Student: The target is a bacterial hemerythrin-like metal-binding protein: MTGKWTEDLSVGVEEIDAQHKEVFATADALLAAVEKGGGHGEVTKVIAFLERYVENHFQMEETYMKRFHYPEYPRHKIEHTTFISDFYDLRQELDNDGVTPELTVRLANRIGDWLVDHIGQMDKALGAFLRKRL

The starting minibinder is: QTMRLSAQGIENLLQGAVDEARKMARAGGLTEEEATEKYAGMARELLAGYRDDDPDAIPVDVREVHRFLVKKFRLALRFARLEAARQ

In silico complex, binder last:
């Protein structure tokens, strides 16, 4: 199982917490599709949804960071851009090698683990910053 | 090694990587690996002389910024080549 959203991951900003929950839920849906023996088409659709959710989430956070002049924006931008680039590399691997259970589980675990670390290292600080200004 | 980088500074660096990727895609003649290696050298030179005088700039690891730019360039190159192929 990938990392799971729990209350100790809350950053104190409702919109951000809601989007974090959605990313974890979509990663779980990817694992569920693999467990059911879902075909290439089903797994590919879930990966596309996950990609969209992650991109939308990053854009929302970056919009808040820019609007409120968050000092650590460059570090967040580096992390977000690096993750998106790595995600596309894994997706290209799927396109080339086909959807295998092993590769799909790697993708789901990578996202869950990354998100837990990103929240703990970066998004909680962002949440604290935003709470003082919202 | 660190460099100082502001919000506007990183956006400028990011746009520069995208612009260079589009330029190389239009020029053609290089594999993705060759183009990425060429840009990696260019980015290294760019960062060596980079200055960001914004008082809100923060210290960031130069190697992380270089890696970020190279990854962004590679992705932008792929998109630029796909876009050109559809025309």
């Amino acid at each position: 199982m990938t990392g799971k959203w729990t209350e100790d991951l809350s950053v104190g900003v409702e919109e951000i917490d809601a989007q974090h929950k959605e990313v974890f839920a979509t990663a779980d849906a990817l694992l569920a599709a693999v467990e059911k023996g879902g075909g290439h088409g089903e797994v590919t659709k879930v990966i596309a949804f996950l990609e969209r959710y992650v991109e939308n989430h990053f854009q929302m956070e970056e919009t808040y960071m820019k609007r409120f002049h968050y000092p650590e924006y460059p570090r967040h931008k580096i992390e977000h851009t690096t993750f998106i680039s790595d995600f596309y590399d894994l997706r290209q691997e799927l396109d080339n090698d086909g959807v295998t259970p092993e590769l799909t589980v790697r993708l789901a675990n990578r996202i869950g683990d990354w998100l837990v670390d990103h929240i703990g290292q970066m998004d909680k600080a962002l949440g604290a910053f935003l709470r003082k200004r919202l | 090694q660190t460099m100082r980088l502001s919000a506007q500074g990183i956006e400028n660096l990011l746009q520069g990587a995208v612009d260079e990727a589009r330029k190389m895609a239009r020029a053609g003649g290089l594999t993705e690996e060759e183009a990425t290696e060429k840009y990696a050298g260019m980015a290294r030179e760019l960062l060596a002389g980079y200055r960001d005088d914004d008082p809100d700039a923060i210290p960031v690891d130069v190697r992380e910024v270089h890696r970020f730019l190279v990854k962004k360039f590679r992705l932008a190159l792929r998109f630029a080549r796909l876009e050109a192929a559809r025309q």

Where do they meet?

Tutor: On a mostly helical stretch of the target from K66 to Q92, with P71 and E72 in a loop. The binder's first helix and two strands gather around target Y73 and P74, while its third helix runs from target K77 to Q92. All structures here are computed, and each outcome comes from comparing predicted interfaces, not from measurement. Each round makes one change to the best design so far, the parent sequence.

Student: Binder L5, in the first strand, rests against target P74. Does L5->G bring stronger predicted binding than the parent sequence?

Tutor: No, predicted binding weakens sharply, and no reliable bound arrangement emerges. Glycine removes the side chain that meets the proline and probably loosens the strand too.

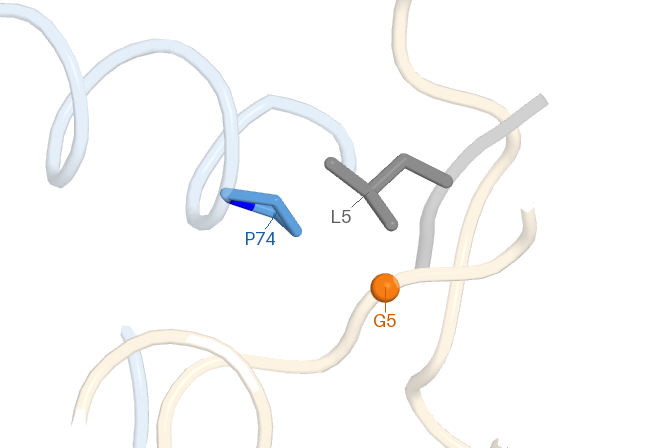
L5->G beside target P74, with the old side chain in gray, the new residue in orange and the target in blue. These views use one predicted model apiece and draw its polar contacts as dashes; some don't hold up in repeat predictions, and the text doesn't count them.

Student: Binder I58, in the second strand, touches target E72, P74 and R75. If I58->H were built, would it be expected to beat the parent sequence?

Tutor: Probably not; it is predicted to fall far short. Its placement on the target is uncertain. A flat, polar ring may be a poor substitute for branched hydrocarbon here.

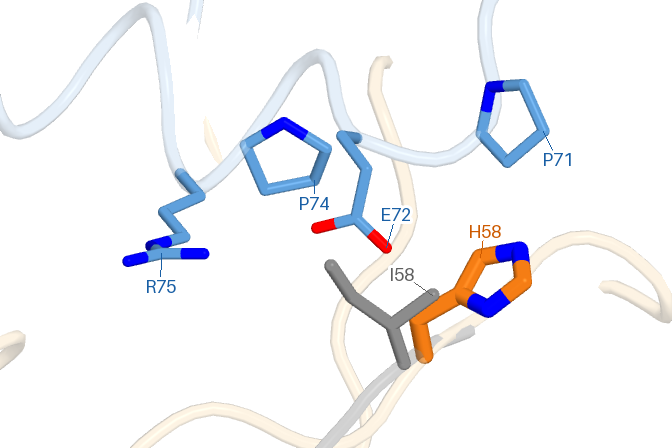
I58->H with target P71, E72, P74 and R75.

Student: Binder V65, in the third helix, only grazes target I78. Does modelled binding get worse or better with V65->I?

Tutor: Much worse, most likely, with no dependable picture of the complex. So slight a contact doesn't explain that, though there may be no room for an extra carbon.

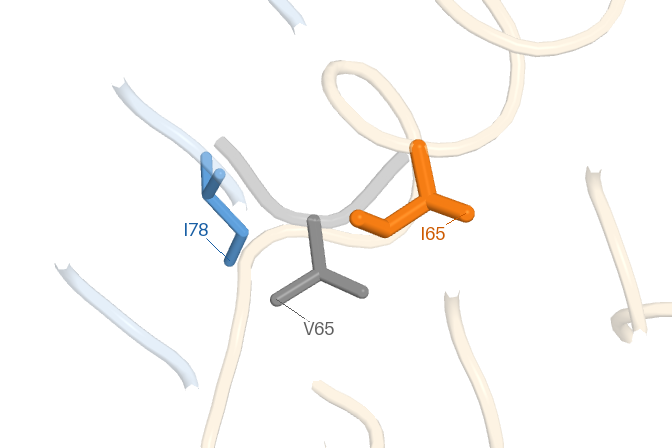
V65->I near target I78.

Student: Binder S6, in a loop, brushes target P74. Does S6->F strengthen predicted binding?

Tutor: No, it weakens. The phenylalanine hardly reaches P74 either. Elsewhere, binder E64 gains contact with target I78, and binder R78 loses its hydrogen bond to target Q92. The ring seems to shift the fit without adding useful packing of its own.

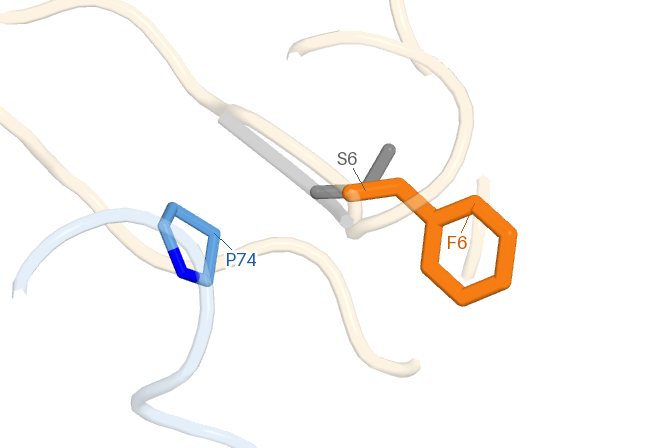
S6->F near target P74.

Student: That R78, in the third helix, has a salt bridge to target D89 as well as its hydrogen bond to Q92. Would R78->T be expected to outdo the parent sequence?

Tutor: Probably not; they come out about even, so arginine stays. Threonine gives up both links and leans on target Y88, while binder E11 loses its salt bridge to target K66. The new packing may compensate, or those polar links may be worth little in competition with water.

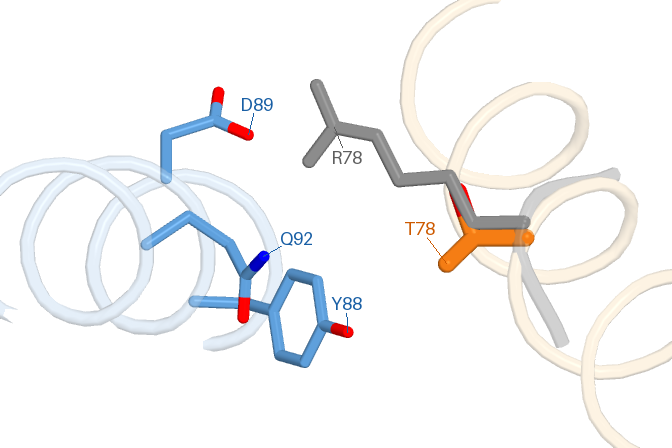
R78->T with target Y88, D89 and Q92.

Student: Binder A7, in the first helix, lies against target Y73. Is predicted binding worse or better with A7->E?

Tutor: Far worse, most likely, and the binder finds no convincing position. A plausible cause is that glutamate forces a charge against the aromatic ring, where it would have to shed water.

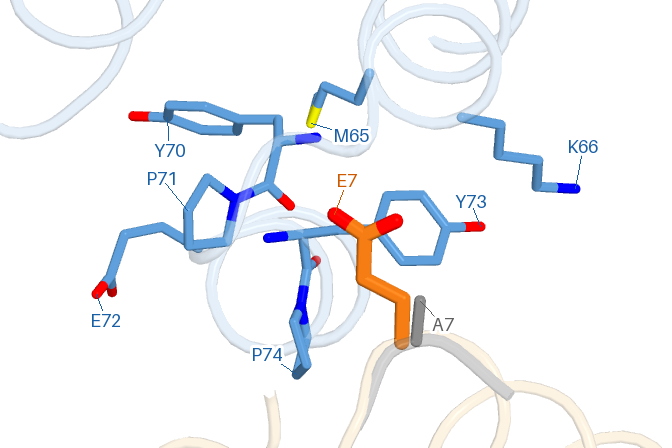
A7->E laid onto the parent sequence's pose, with target residues including K66, E72, Y73 and P74.

Student: Binder L75, in the third helix, contacts target Y88. Does L75->F give stronger modelled binding?

Tutor: No, it weakens. Phenylalanine still meets Y88, but distant contacts go: binder L5 with target P74, binder I10 with target Y73, and binder E11's salt bridge to target K66. The larger ring may tilt the binder, loosening the other end of the site.

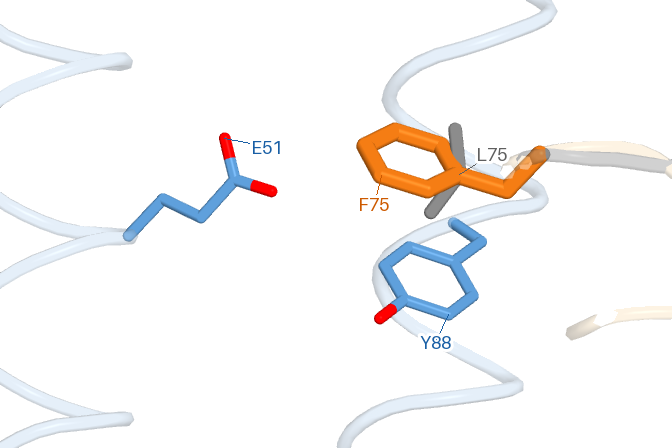
L75->F with target E51 and Y88, the old binder laid onto the new pose.

Student: Back to binder I58, against target E72, P74 and R75. Assuming I58->W were built, would it be predicted to beat the parent sequence?

Tutor: Probably not; it would trail badly. As with histidine, no trustworthy complex appears. Tryptophan offers plenty of nonpolar surface, so I suspect shape matters here as well as polarity.

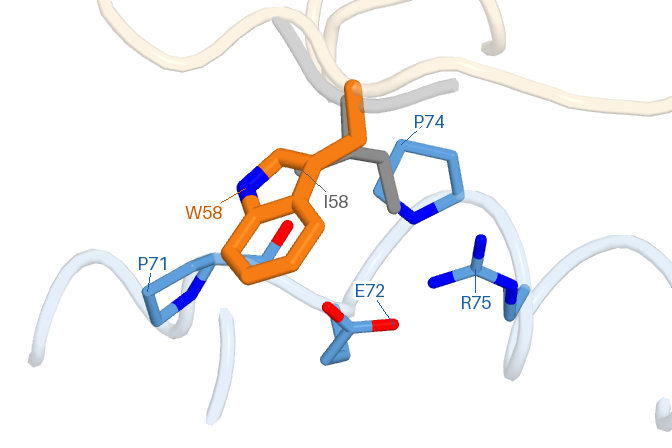
I58->W laid onto the parent sequence's pose, with target P71, E72, P74 and R75.

Student: And binder V65, with its faint touch on target I78: is computed binding worse or better with V65->M?

Tutor: Much worse, most likely, again without a settled placement. Flexible methionine fares like branched isoleucine, which suggests a size limit, perhaps set by the binder's own packing.

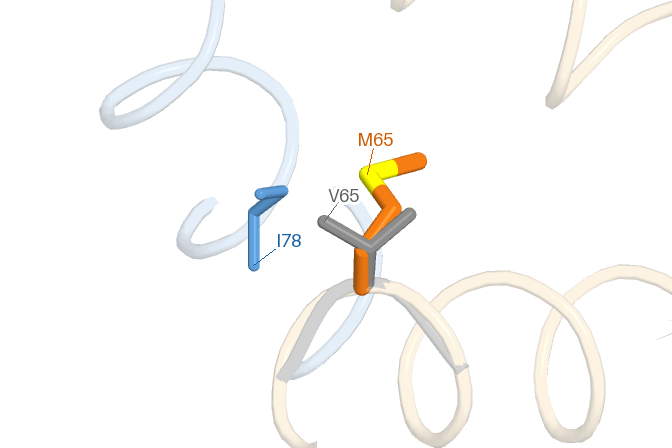
V65->M laid onto the parent sequence's pose, near target I78.

Student: Binder L5 still sits against target P74. Does L5->V bring stronger predicted binding?

Tutor: Yes, stronger binding is predicted, and V5 enters the parent sequence. It touches the same proline, so the contacts alone don't explain the gain. Valine generally suits strands and may steady this one while keeping the packing that glycine cannot supply.

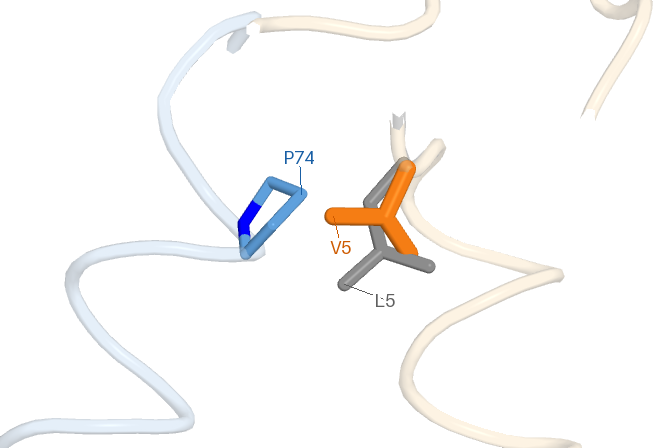
L5->V beside target P74.

Student: Binder K71, in the third helix, lies along target T82 and S85 and forms a salt bridge with D86. Would K71->L be expected to beat the new parent sequence?

Tutor: Probably not; it would fall short. Leucine keeps the contacts with T82 and S85 but cannot pair with D86, so the lysine's charge appears to matter.

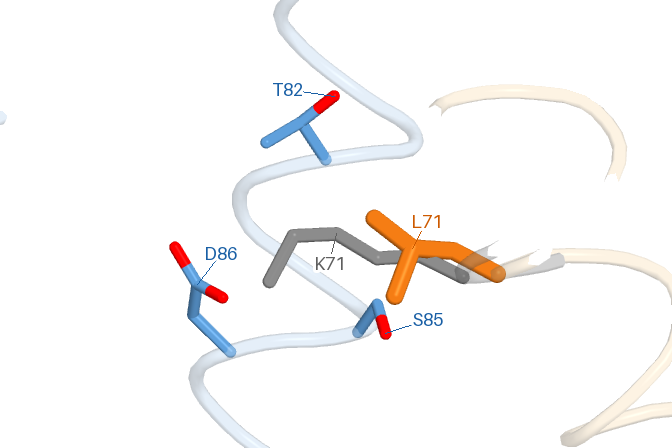
K71->L with target T82, S85 and D86.

Student: Does predicted binding get worse or better with I58->L, where the binder's isoleucine meets target E72, P74 and R75?

Tutor: Far worse, most likely. Leucine reaches the same residues, so the contacts offer no explanation. Isoleucine branches closer to the backbone, which may support the strand and give a snugger fit.

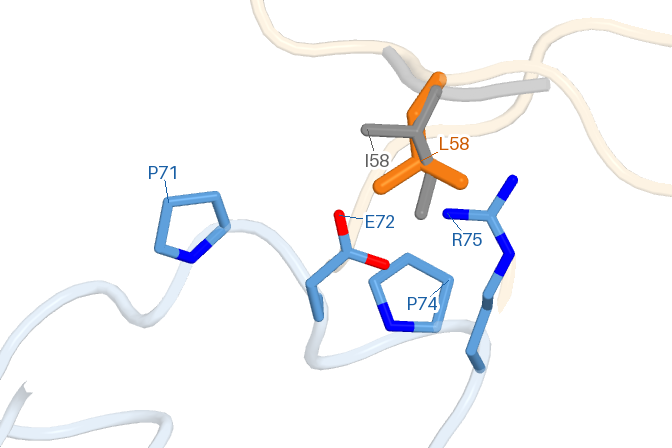
I58->L with target P71, E72, P74 and R75.

Student: Binder K72, in the third helix, rests on target T81. Does K72->R strengthen modelled binding?

Tutor: No, it weakens. Arginine keeps both the charge and the T81 contact, leaving the cause unclear. Its broader tip may be harder to accommodate.

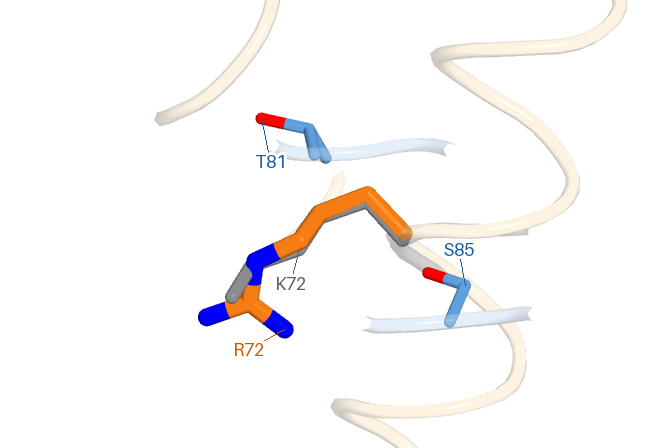
K72->R with target T81 and S85.

Student: Binder F68, on the same helix, touches target I78 and T81 in the parent sequence. If F68->Q were built, would it be expected to bind more tightly?

Tutor: Probably not; it is predicted to fall far behind, with no credible bound position. Glutamine may put an amide beside nonpolar I78 without satisfying its hydrogen bonds.

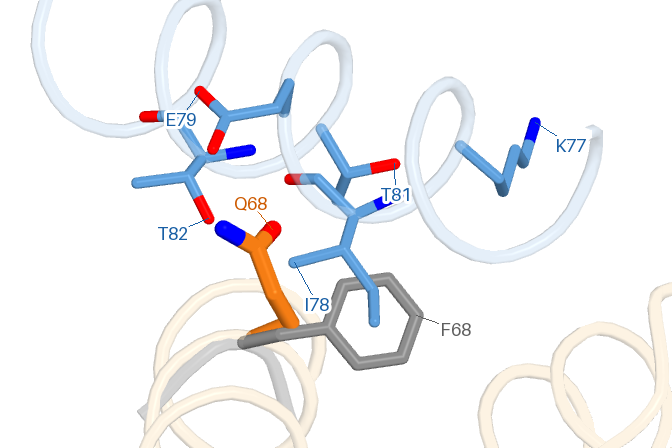
F68->Q laid onto the parent sequence's pose, with target K77, I78, E79, T81 and T82.

Student: Returning to binder A7 and its contact with target Y73, is computed binding worse or better with A7->L?

Tutor: Most likely neither, so alanine stays. Leucine touches target K66 as well as Y73, for no clear gain. There seems to be room here, which points to charge more than size as glutamate's problem.

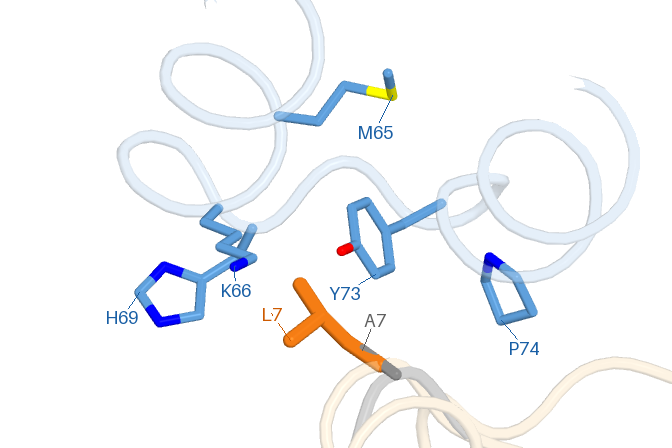
A7->L with target M65, K66, H69, Y73 and P74.

Student: Take binder I58 again, nestled against target E72, P74 and R75. Does I58->N bring stronger predicted binding?

Tutor: No, it weakens greatly. Asparagine trades that packing for a hydrogen bond to the backbone of target P71, apparently a poor exchange. Together with histidine, tryptophan and leucine, it suggests a need for isoleucine's particular nonpolar shape.

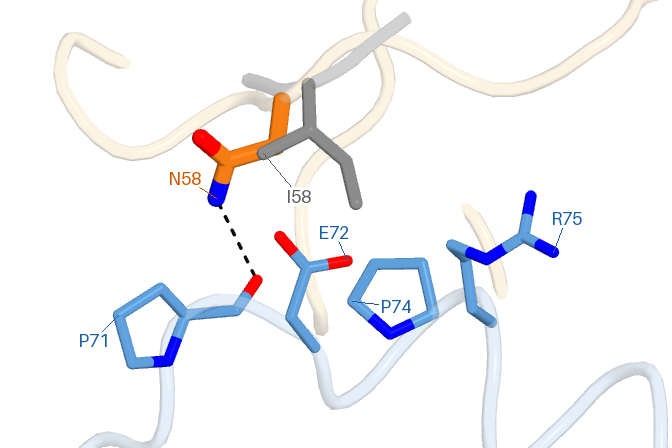
I58->N with target P71, E72, P74 and R75.

Student: Binder F68 still meets target I78 and T81. Would F68->A be expected to beat the parent sequence?

Tutor: Most likely, yes, and A68 is carried forward with V5. Alanine keeps the T81 contact, while binder V60, in the second strand, now settles against target I78. Removing the ring may let the surfaces fit together better, without introducing a polar group as glutamine does.

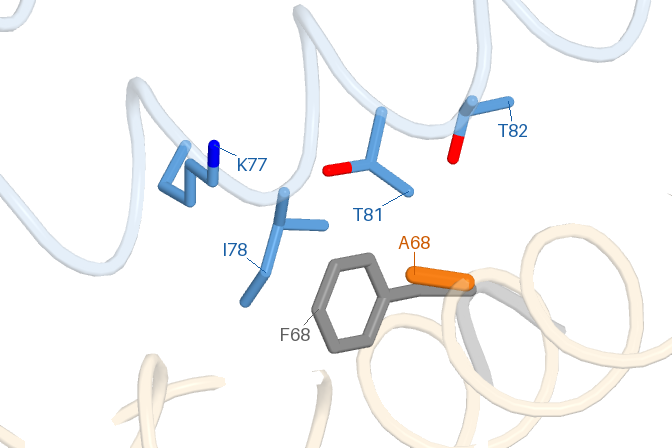
F68->A with target K77, I78, T81 and T82.

Student: In this parent sequence, binder K72 still lies on target T81. Does predicted binding get worse or better with K72->T?

Tutor: Most likely neither, and lysine stays. Threonine only skims T81, so neither close contact nor positive charge seems essential here. That fits bulk being arginine's drawback, although arginine is compared with an earlier parent sequence.

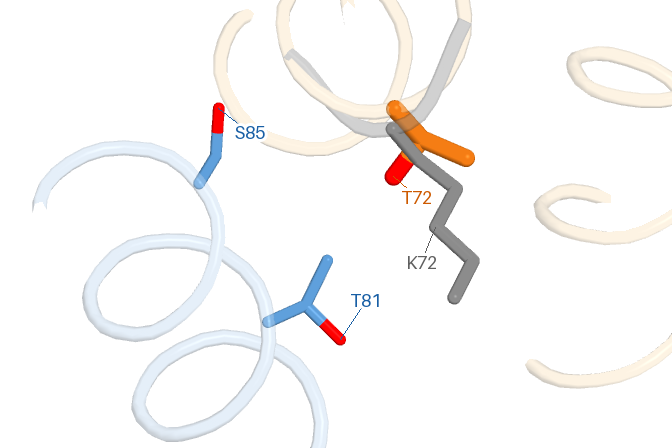
K72->T with target T81 and S85.

Student: Which design comes out best overall?

Tutor: The one carrying L5->V and F68->A, predicted to bind far better than the start: QTMRVSAQGIENLLQGAVDEARKMARAGGLTEEEATEKYAGMARELLAGYRDDDPDAIPVDVREVHRALVKKFRLALRFARLEAARQ

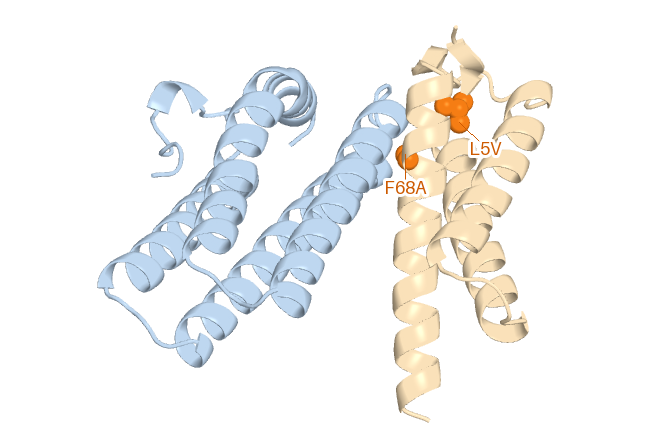
The whole final complex, with the target pale blue, the binder pale orange and the changed side chains, V5 and A68, as orange spheres.

Student: So what does this target want from a binder?

Tutor: The predictions favor closely fitted nonpolar side chains around target P74 and I78. On the binder's strands, that means V5 and especially I58, both branched near the backbone, with V60 reaching target I78. On its third helix, they favor compact residues: valine at 65 and alanine at 68. Binder I10, E11, L14 and F79 also contact the target, but no round changes them.

Farther along, the predictions favor a positive side chain at binder 71 to pair with target D86, and leucine over phenylalanine at binder 75 against target Y88. Binder R74 and R78 both pair with target D89 in the final complex, though threonine at 78 does about as well in the starting design. Leucine at binder 7 and threonine at 72 are also tolerated.

In the binder, the predictions argue against glycine at 5, a negative charge at 7, glutamine at 68, every replacement tried at 58, and extra bulk at 6, 65, 72 or 75.